# A nanobody against MIZU-KUSSEI 1-like protein

The target is a rosid MIZU-KUSSEI 1-like protein, or possibly one domain of it, and the binder is a 125-residue nanobody. Every structure and every effect on binding described here comes from computation, with no experiment behind it.

Target sequence: MLRIALECEKRSSNKMKLLDEPLWTMYCNGKKTGYGVKREATAEDLQVMELLKPVSMGAGVLPGNAETEGVEGELAYMRAFFERVVGSKDSETFYMLSPEGNNGPELTIFFVRV

Starting design: QVQLVESGGGLVQAGGSLRLSCAASGRTSIISVMGWFRQAPGKEREFVAAILRDGGNTYYADSVKGRFTISRDNAKNTVYLQMNSLKPEDTAVYYCAALSNGFFVPTDVSSWNYWGQGTQVTVSS

The predicted pose of the binder on its target:
């Protein structure tokens, strides 16, 4: 089981949607591993999403930029179904759905204000 | 394809200040994050600070918050680390690092694509 927690700060006036928060600290299985980067989708991001549209679940790589030498420009992906569970205005959890029956989710992603 | 060159290291007394620079060259358009790591003698390389190319958001290790400020000049493809209130514990080789096509700012060394050669910072007591 892999648990990813994204934590952001709780503010006294909290009108912003949870997933619109700009600043996130990332934990993997309880250990701080980095920071979440909120960015807008680029034209390249949207083209990748269009290319992956027929892939409902799976993992693979997409070809890199032709100007990038070797395999450095390759884009690895994983696409899966998730169940989104809203706990409160300050907490949402995404559970990856497993096709392997009742073994439980392989990946859980928590978004939480602390 | 991307080269990073640090400068500005040196010897400074405790309580002093120092500014590091890191100039990026080559295919800099693929860089999404630039940052600094450091490695003290006998210790593992550790995350210090990072700045996004777009938006300018900054991230700091807890040990340097309030004392260090990362900034950048996109026209020069250069990032800076302003180090104030230096302590002997800040003595380390400081490495510039860059990340391409990233969606987060990892603190793990192995997740970063490009590295400079390092610049020595020594803080005397």

Residues are numbered sequentially along each chain, not by an antibody scheme. The starting design lays its CDR3 loop alongside a target strand, with backbone hydrogen bonds from binder F103, V105 and T107 to target V37, Y35 and T33, respectively. Binder F104 rests on target M26, and binder Y114 hydrogen-bonds to target E72. From CDR2 and the framework, F47, Y59 and Y60 gather around target Y35, while L52 meets target V37.

Each step mutates the reference, meaning the best design so far, and is compared with it.

## The CDR3 strand

Problem: Binder F104 rests on target M26, and V105 pairs with target Y35. What follows from F to S at position 104 and V to E at position 105?

Solution: Predicted affinity falls, and the variant cannot be placed on the target with confidence. Trading two hydrophobic side chains for a polar and a charged one probably strips away useful packing.

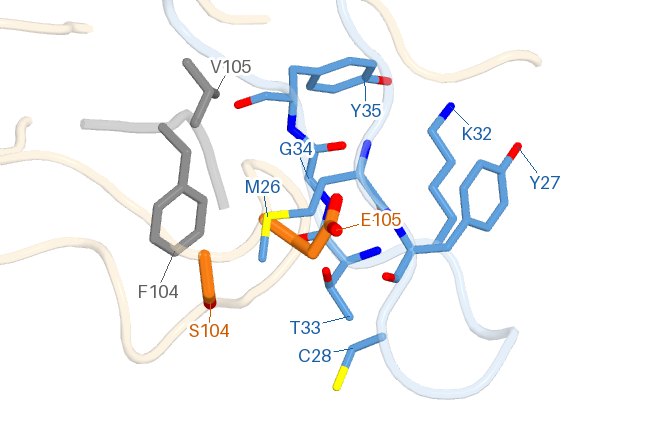
F to S at 104 and V to E at 105, laid onto the earlier pose near target M26 and Y35, with old side chains gray, new ones orange and target residues blue. These views use one predicted model apiece and draw its polar contacts as dashes; the discussion ignores those that don't recur across predictions.

Problem: Binder F103 pairs with target V37 and leans on R39, while V105 pairs with Y35. How do F to P at position 103 and V to F at position 105 fare?

Solution: This is expected to be a weaker binder, and its pose is uncertain. Proline lacks a backbone NH and may disrupt strand pairing, though the bulkier F105 could also contribute.

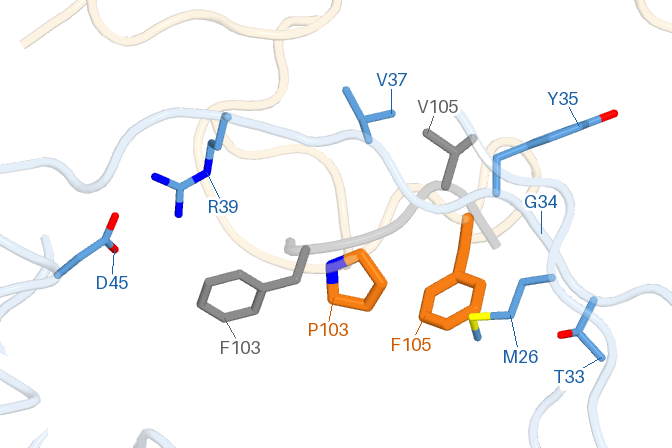
F to P at 103 and V to F at 105, near target Y35, V37 and R39.

Problem: Binder F103 meets target V37 and R39, and T107 hydrogen-bonds to the backbone of T33. What about F to W at position 103 with T to L at position 107?

Solution: Predicted affinity rises, and both mutations enter the reference. The backbone pairing survives, W103 now also reaches target D45, and L107 lies across target K32, T33 and G34. The larger side chains probably bury more surface, but their shares of the gain cannot be separated.

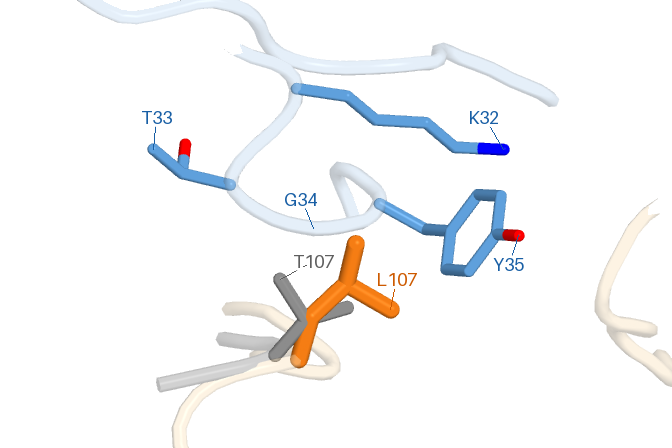
T to L at 107, beside target K32, T33 and G34.

## CDR2 and the flanks of the strand

Problem: Binder Y59 now contacts target L23 and Y35, and D108 grazes T33. What comes of Y to Q at position 59 and D to T at position 108?

Solution: The model expects a weaker binder. Q59 keeps Y35 but loses L23, T108 makes no lasting contact, and binder W103 leaves target D45. Polar glutamine may cover the hydrophobic L23 patch poorly.

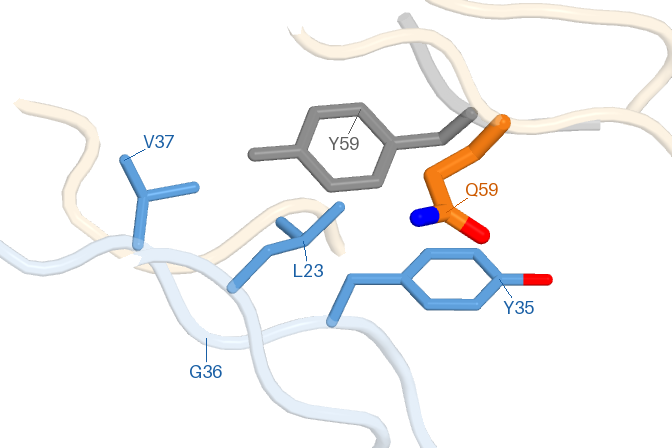
Y to Q at 59, near target L23 and Y35.

Problem: Binder P106 brushes target T33 and G34, and L107 covers K32 through G34. What is the effect of P to G at position 106 and L to T at position 107?

Solution: Predicted affinity drops. T107 hydrogen-bonds to T33 but gives up K32 and G34, while G106 stays marginal and binder F104 picks up T33. Lost packing and a floppier loop are both plausible causes.

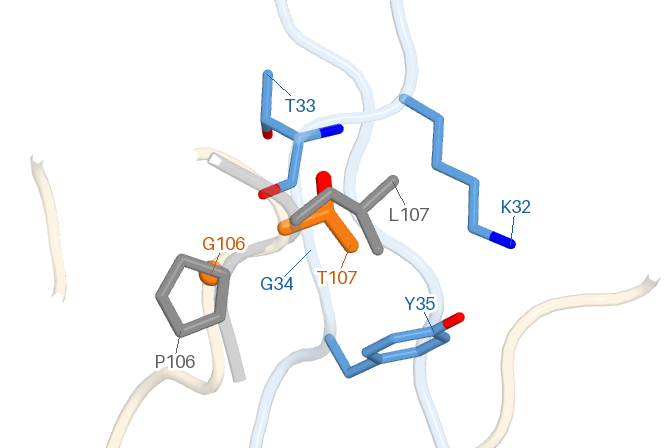
P to G at 106 and L to T at 107, beside target K32, T33 and G34.

Problem: In this reference, binder R27 in CDR1 forms a salt bridge with target E67, and L52 touches V37. Do R to L at position 27 and L to I at position 52 matter?

Solution: Predicted affinity holds about level, so the reference stays. The salt bridge disappears, I52 still meets V37, and binder F104 gains T33. The bridge may be worth little, as is common for exposed charge pairs.

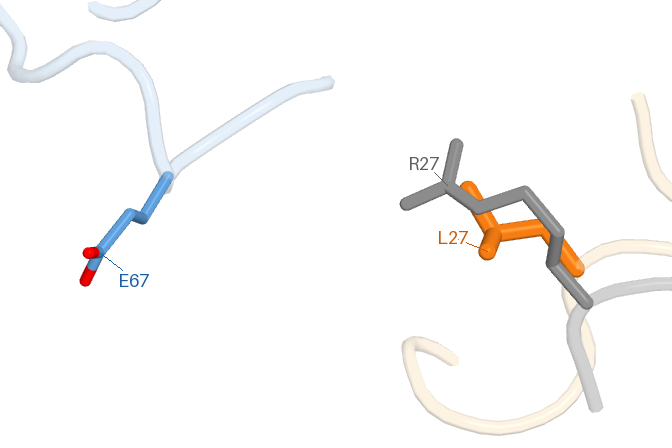
R to L at 27, near target E67.

Problem: Binder Y59 touches target L23 and Y35, and V105 lies against Y35. Where do Y to V at position 59 and V to I at position 105 lead?

Solution: The variant is expected to be a stronger binder and becomes the reference. V59 keeps both neighbours, and I105 extends to target V37, although binder W103 loses D45. Isoleucine retains valine's strand-friendly branching and adds a carbon, which may fill the space better, but either mutation could be responsible.

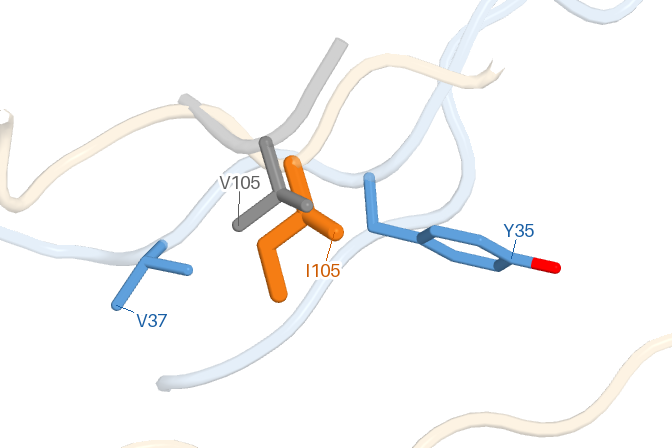
V to I at 105, beside target Y35 and V37.

Problem: Binder V59 contacts target L23 and Y35, and L107 lies on K32 and T33. What happens with V to Y at position 59 and L to T at position 107?

Solution: Predicted affinity declines. Y59 misses L23 and T107 keeps only its backbone pairing, while binder W103 regains target D45. Both reversions shed hydrophobic contact, which likely explains the loss.

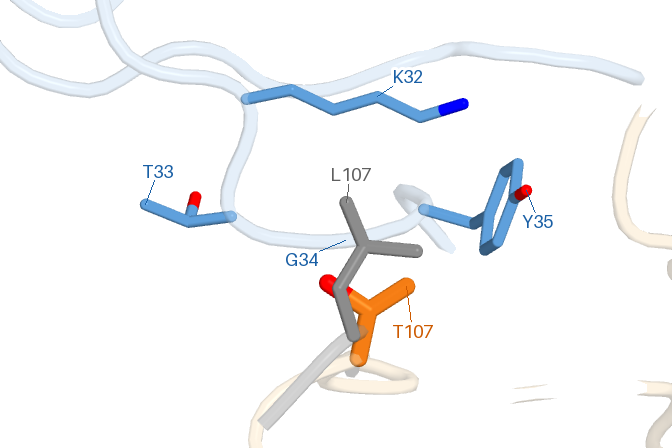
L to T at 107, beside target K32 and T33.

## Side chains around target T33 to V37

Problem: Binder F104 now spans target M26, T33, G34 and Y35, and I105 touches Y35 and V37. How does the design respond to F to S at position 104 and I to L at position 105?

Solution: Predicted affinity falls sharply. L105 keeps isoleucine's contacts, but S104 only skims Y35. Binder W103 loses its backbone bond to target V37, though L107 gains G34. The missing aromatic ring is the likelier cause.

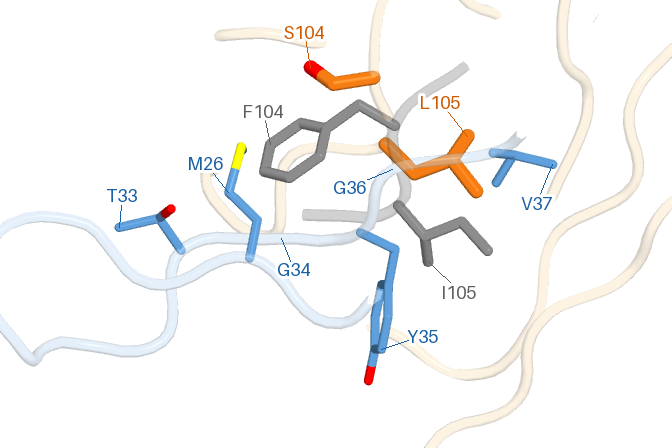
F to S at 104 and I to L at 105, near target M26, Y35 and V37.

Problem: Binder V59 and I105 both touch target Y35, with L23 and V37 as their respective other partners. What do V to K at position 59 and I to F at position 105 do?

Solution: A much weaker binder is expected. Yet the old contacts persist, K59 hydrogen-bonds to target T25, and F105 adds L23. The contacts do not explain the result; crowding or a partly buried charge might.

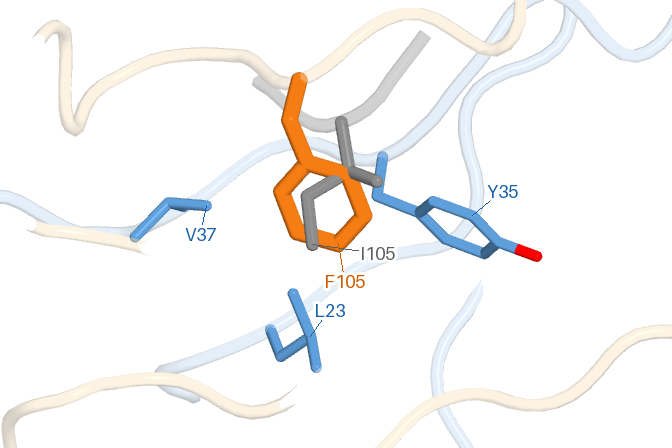
I to F at 105, among target L23, Y35 and V37.

Problem: Binder I105 meets target Y35 and V37, and L107 meets K32 and T33. What results from I to V at position 105 and L to Q at position 107?

Solution: Predicted affinity goes down. The pose shifts, leaving V105 on T33 and Q107 without a stable partner. Binder F47, V59 and W103 lose contacts, and new ones, including a salt bridge from binder R27 to target E44, apparently fail to compensate. Since V105 paired normally earlier, glutamine is the stronger suspect.

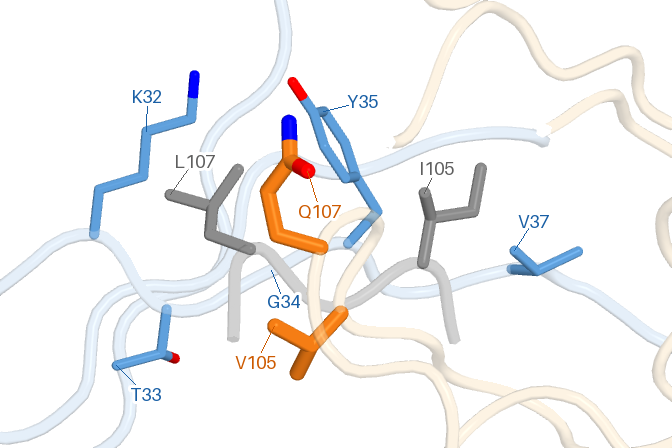
I to V at 105 and L to Q at 107, near target K32, T33 and Y35.

Problem: Binder T58 grazes target L23, and L107 rests on K32 and T33. How do T to R at position 58 and L to E at position 107 turn out?

Solution: The pair is expected to make a weaker binder. E107 keeps the backbone pairing, forms a salt bridge with K32 and hydrogen-bonds to Y35, while R58 remains peripheral. These bonds may not repay the cost of pulling a carboxylate out of water.

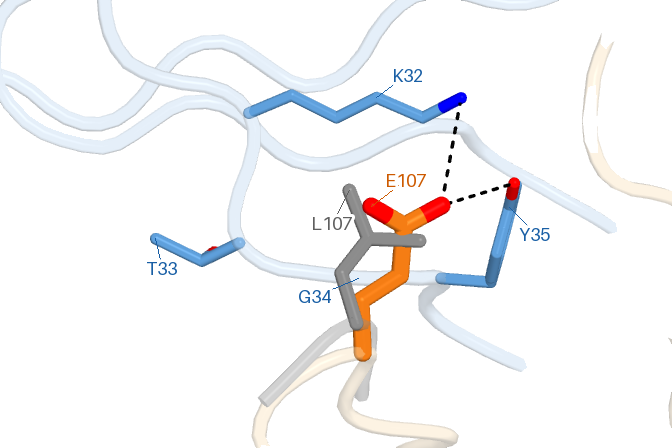
L to E at 107, near target K32, T33 and Y35.

Problem: Binder T58 lightly brushes target L23, and F104 covers M26 and T33 through Y35. What follows T to N at position 58 and F to Y at position 104?

Solution: Predicted affinity is essentially unchanged, and neither mutation is kept. Y104 preserves most of the ring's packing and hydrogen-bonds to T33. N58 stays marginal, and binder V59 loses L23. The hydroxyl seems tolerated without clear benefit.

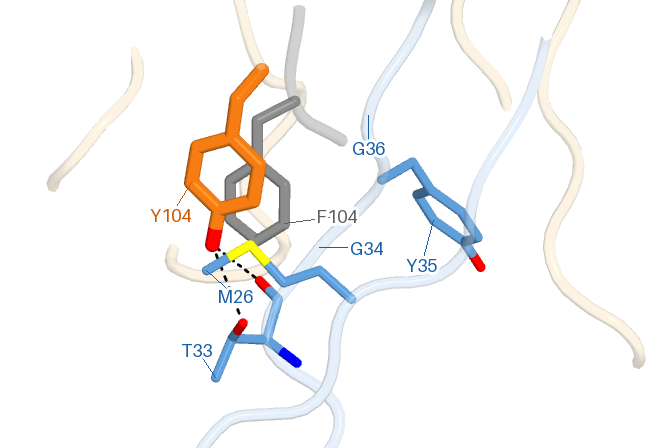
F to Y at 104, near target M26, T33 and Y35.

Problem: Binder V59 sits against target L23 and Y35, and L107 against K32 and T33. What about V to Y at position 59 with L to D at position 107?

Solution: Predicted affinity falls a long way. D107 disengages, Y59 keeps only Y35, and the strand slips by a residue, so that binder G102 and F104 pair with target V37 and Y35. F104 also leaves M26. Compared with the earlier Y59 and T107 variant, only position 107 differs, which points to the short, charged aspartate.

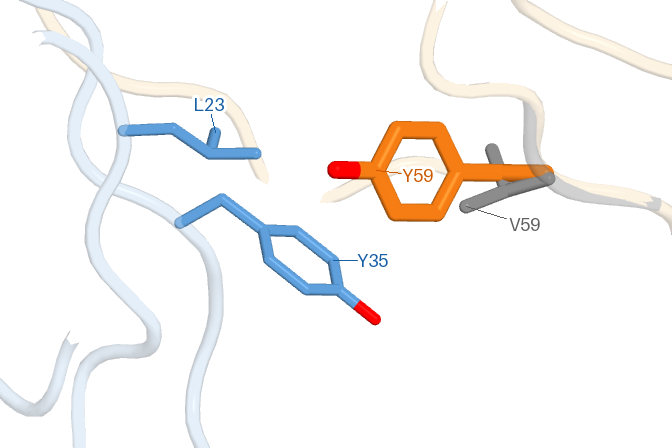
V to Y at 59, near target L23 and Y35, with the old binder laid onto the new pose.

## The rim and the neighbouring loops

Problem: Neither binder S32 in CDR1 nor S100 in CDR3 consistently touches the target. What comes of S to K at position 32 and S to R at position 100?

Solution: This is expected to be a stronger binder, and both mutations carry forward. R100 lies against target E72 and forms a salt bridge with it, whereas K32 of the binder finds no partner. Arginine's reach to this acidic loop is the likely reason, though it is not tested alone.

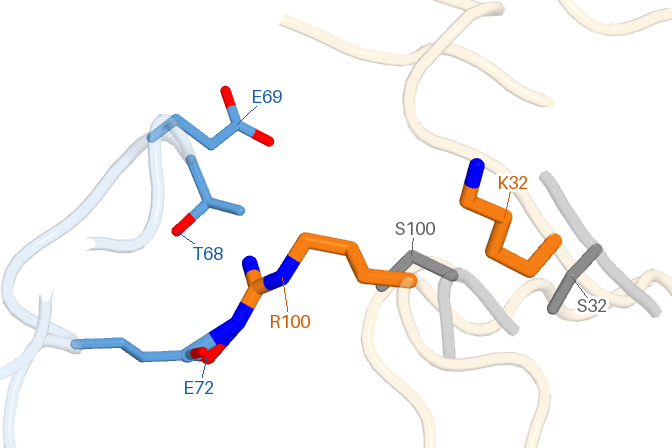
S to K at 32 and S to R at 100, with target T68, E69 and E72.

Problem: Binder R53 and G55 in CDR2 have no regular target partners. What is the effect of R to W at position 53 and G to S at position 55?

Solution: Predicted affinity scarcely moves, and the reference stands. Neither new residue engages the target, so these positions probably lie outside the interface.

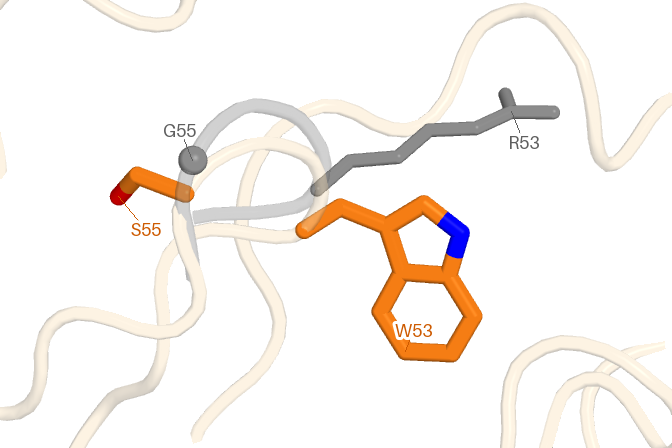
R to W at 53 and G to S at 55, with no target residue close enough to draw.

Problem: Binder R27 no longer has a stable partner, and L107 contacts target K32 and T33. How do R to N at position 27 and L to Y at position 107 fare?

Solution: The prediction is a far weaker binder, with no reliable placement on the target. Position 27 tolerated a change earlier, so the suspicion falls on tyrosine, which may be too bulky for leucine's spot.

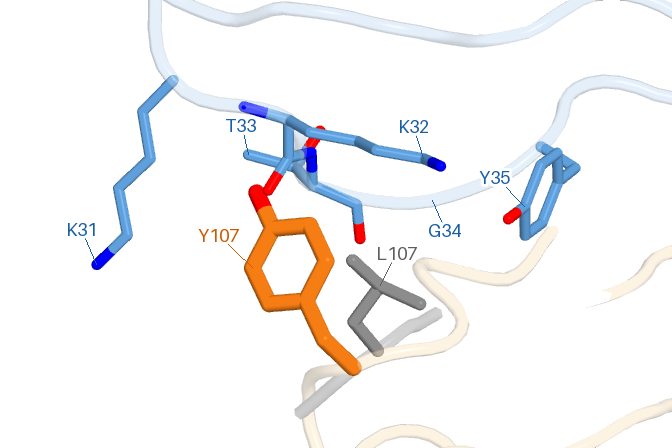
L to Y at 107, laid onto the earlier pose near target K32 and T33.

Problem: Binder L52 touches target V37, and F104 contacts M26, G34 and Y35. What do L to I at position 52 and F to W at position 104 bring?

Solution: Predicted affinity decreases. I52 keeps V37, while W104 holds M26 but trades G34 and Y35 for T33. Since I52 appeared in a neutral step, the larger ring probably fits less well.

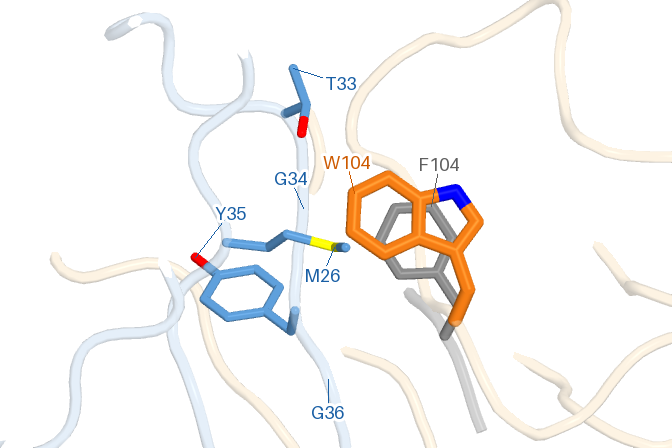
F to W at 104, near target M26, T33, G34 and Y35.

Problem: Binder L52 rests on target V37, which G102 only skims. What happens with L to W at position 52 and G to K at position 102?

Solution: A weaker binder is predicted. W52 still meets V37, but K102 presses against the likewise positive target R39. Binder W103 and I105 lose their hold on V37, although binder K65 gains a salt bridge with target E9. Repulsion and crowding may both loosen this end of the strand.

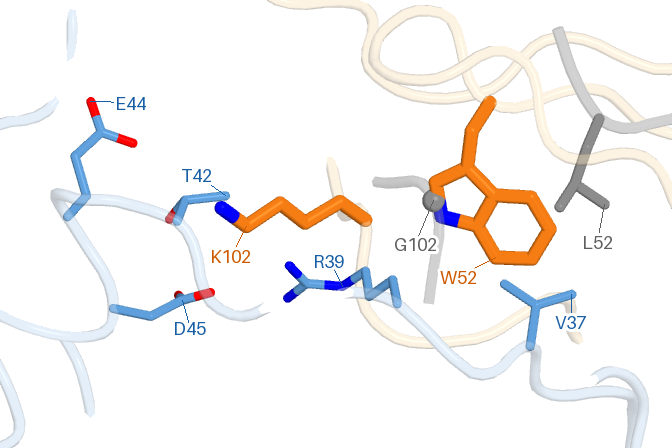
L to W at 52 and G to K at 102, near target V37 and R39.

## What the target asks of a binder

The best design carries binder K32, V59, R100, W103, I105 and L107. It is expected to be a much stronger binder than the start, and its modelled interface is moderately confident.

Final design: QVQLVESGGGLVQAGGSLRLSCAASGRTSIIKVMGWFRQAPGKEREFVAAILRDGGNTVYADSVKGRFTISRDNAKNTVYLQMNSLKPEDTAVYYCAALRNGWFIPLDVSSWNYWGQGTQVTVSS

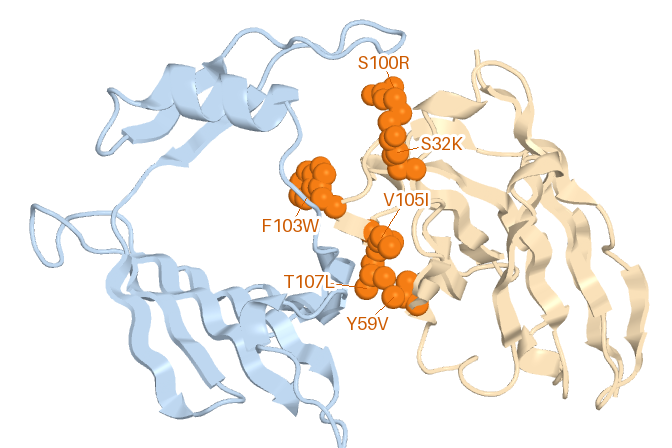
The whole final complex, with the target pale blue, the binder pale orange and side chains that differ from the start as orange spheres.

Because the mutations come in pairs, preferences at single positions are inferences. The predictions favor a CDR3 strand whose positions 103, 105 and 107 pair with the backbone of target V37, Y35 and T33. They favor tryptophan at 103 against target R39, phenylalanine or tyrosine at 104 over M26, isoleucine at 105 between Y35 and V37, and leucine at 107 along K32 and T33. Binder F47, L52 and V59 complete the hydrophobic cover of target L23, Y35 and V37, and arginine at 100 suits target E72.

The predictions disfavor proline at 103, serine or tryptophan at 104, glutamate or phenylalanine at 105, and polar, acidic or aromatic residues at 107. Glutamine or lysine at 59 and a positive charge beside target R39 also look best avoided. Along the strand, extra hydrogen bonds and salt bridges bring no predicted gain over well-fitted hydrophobic side chains.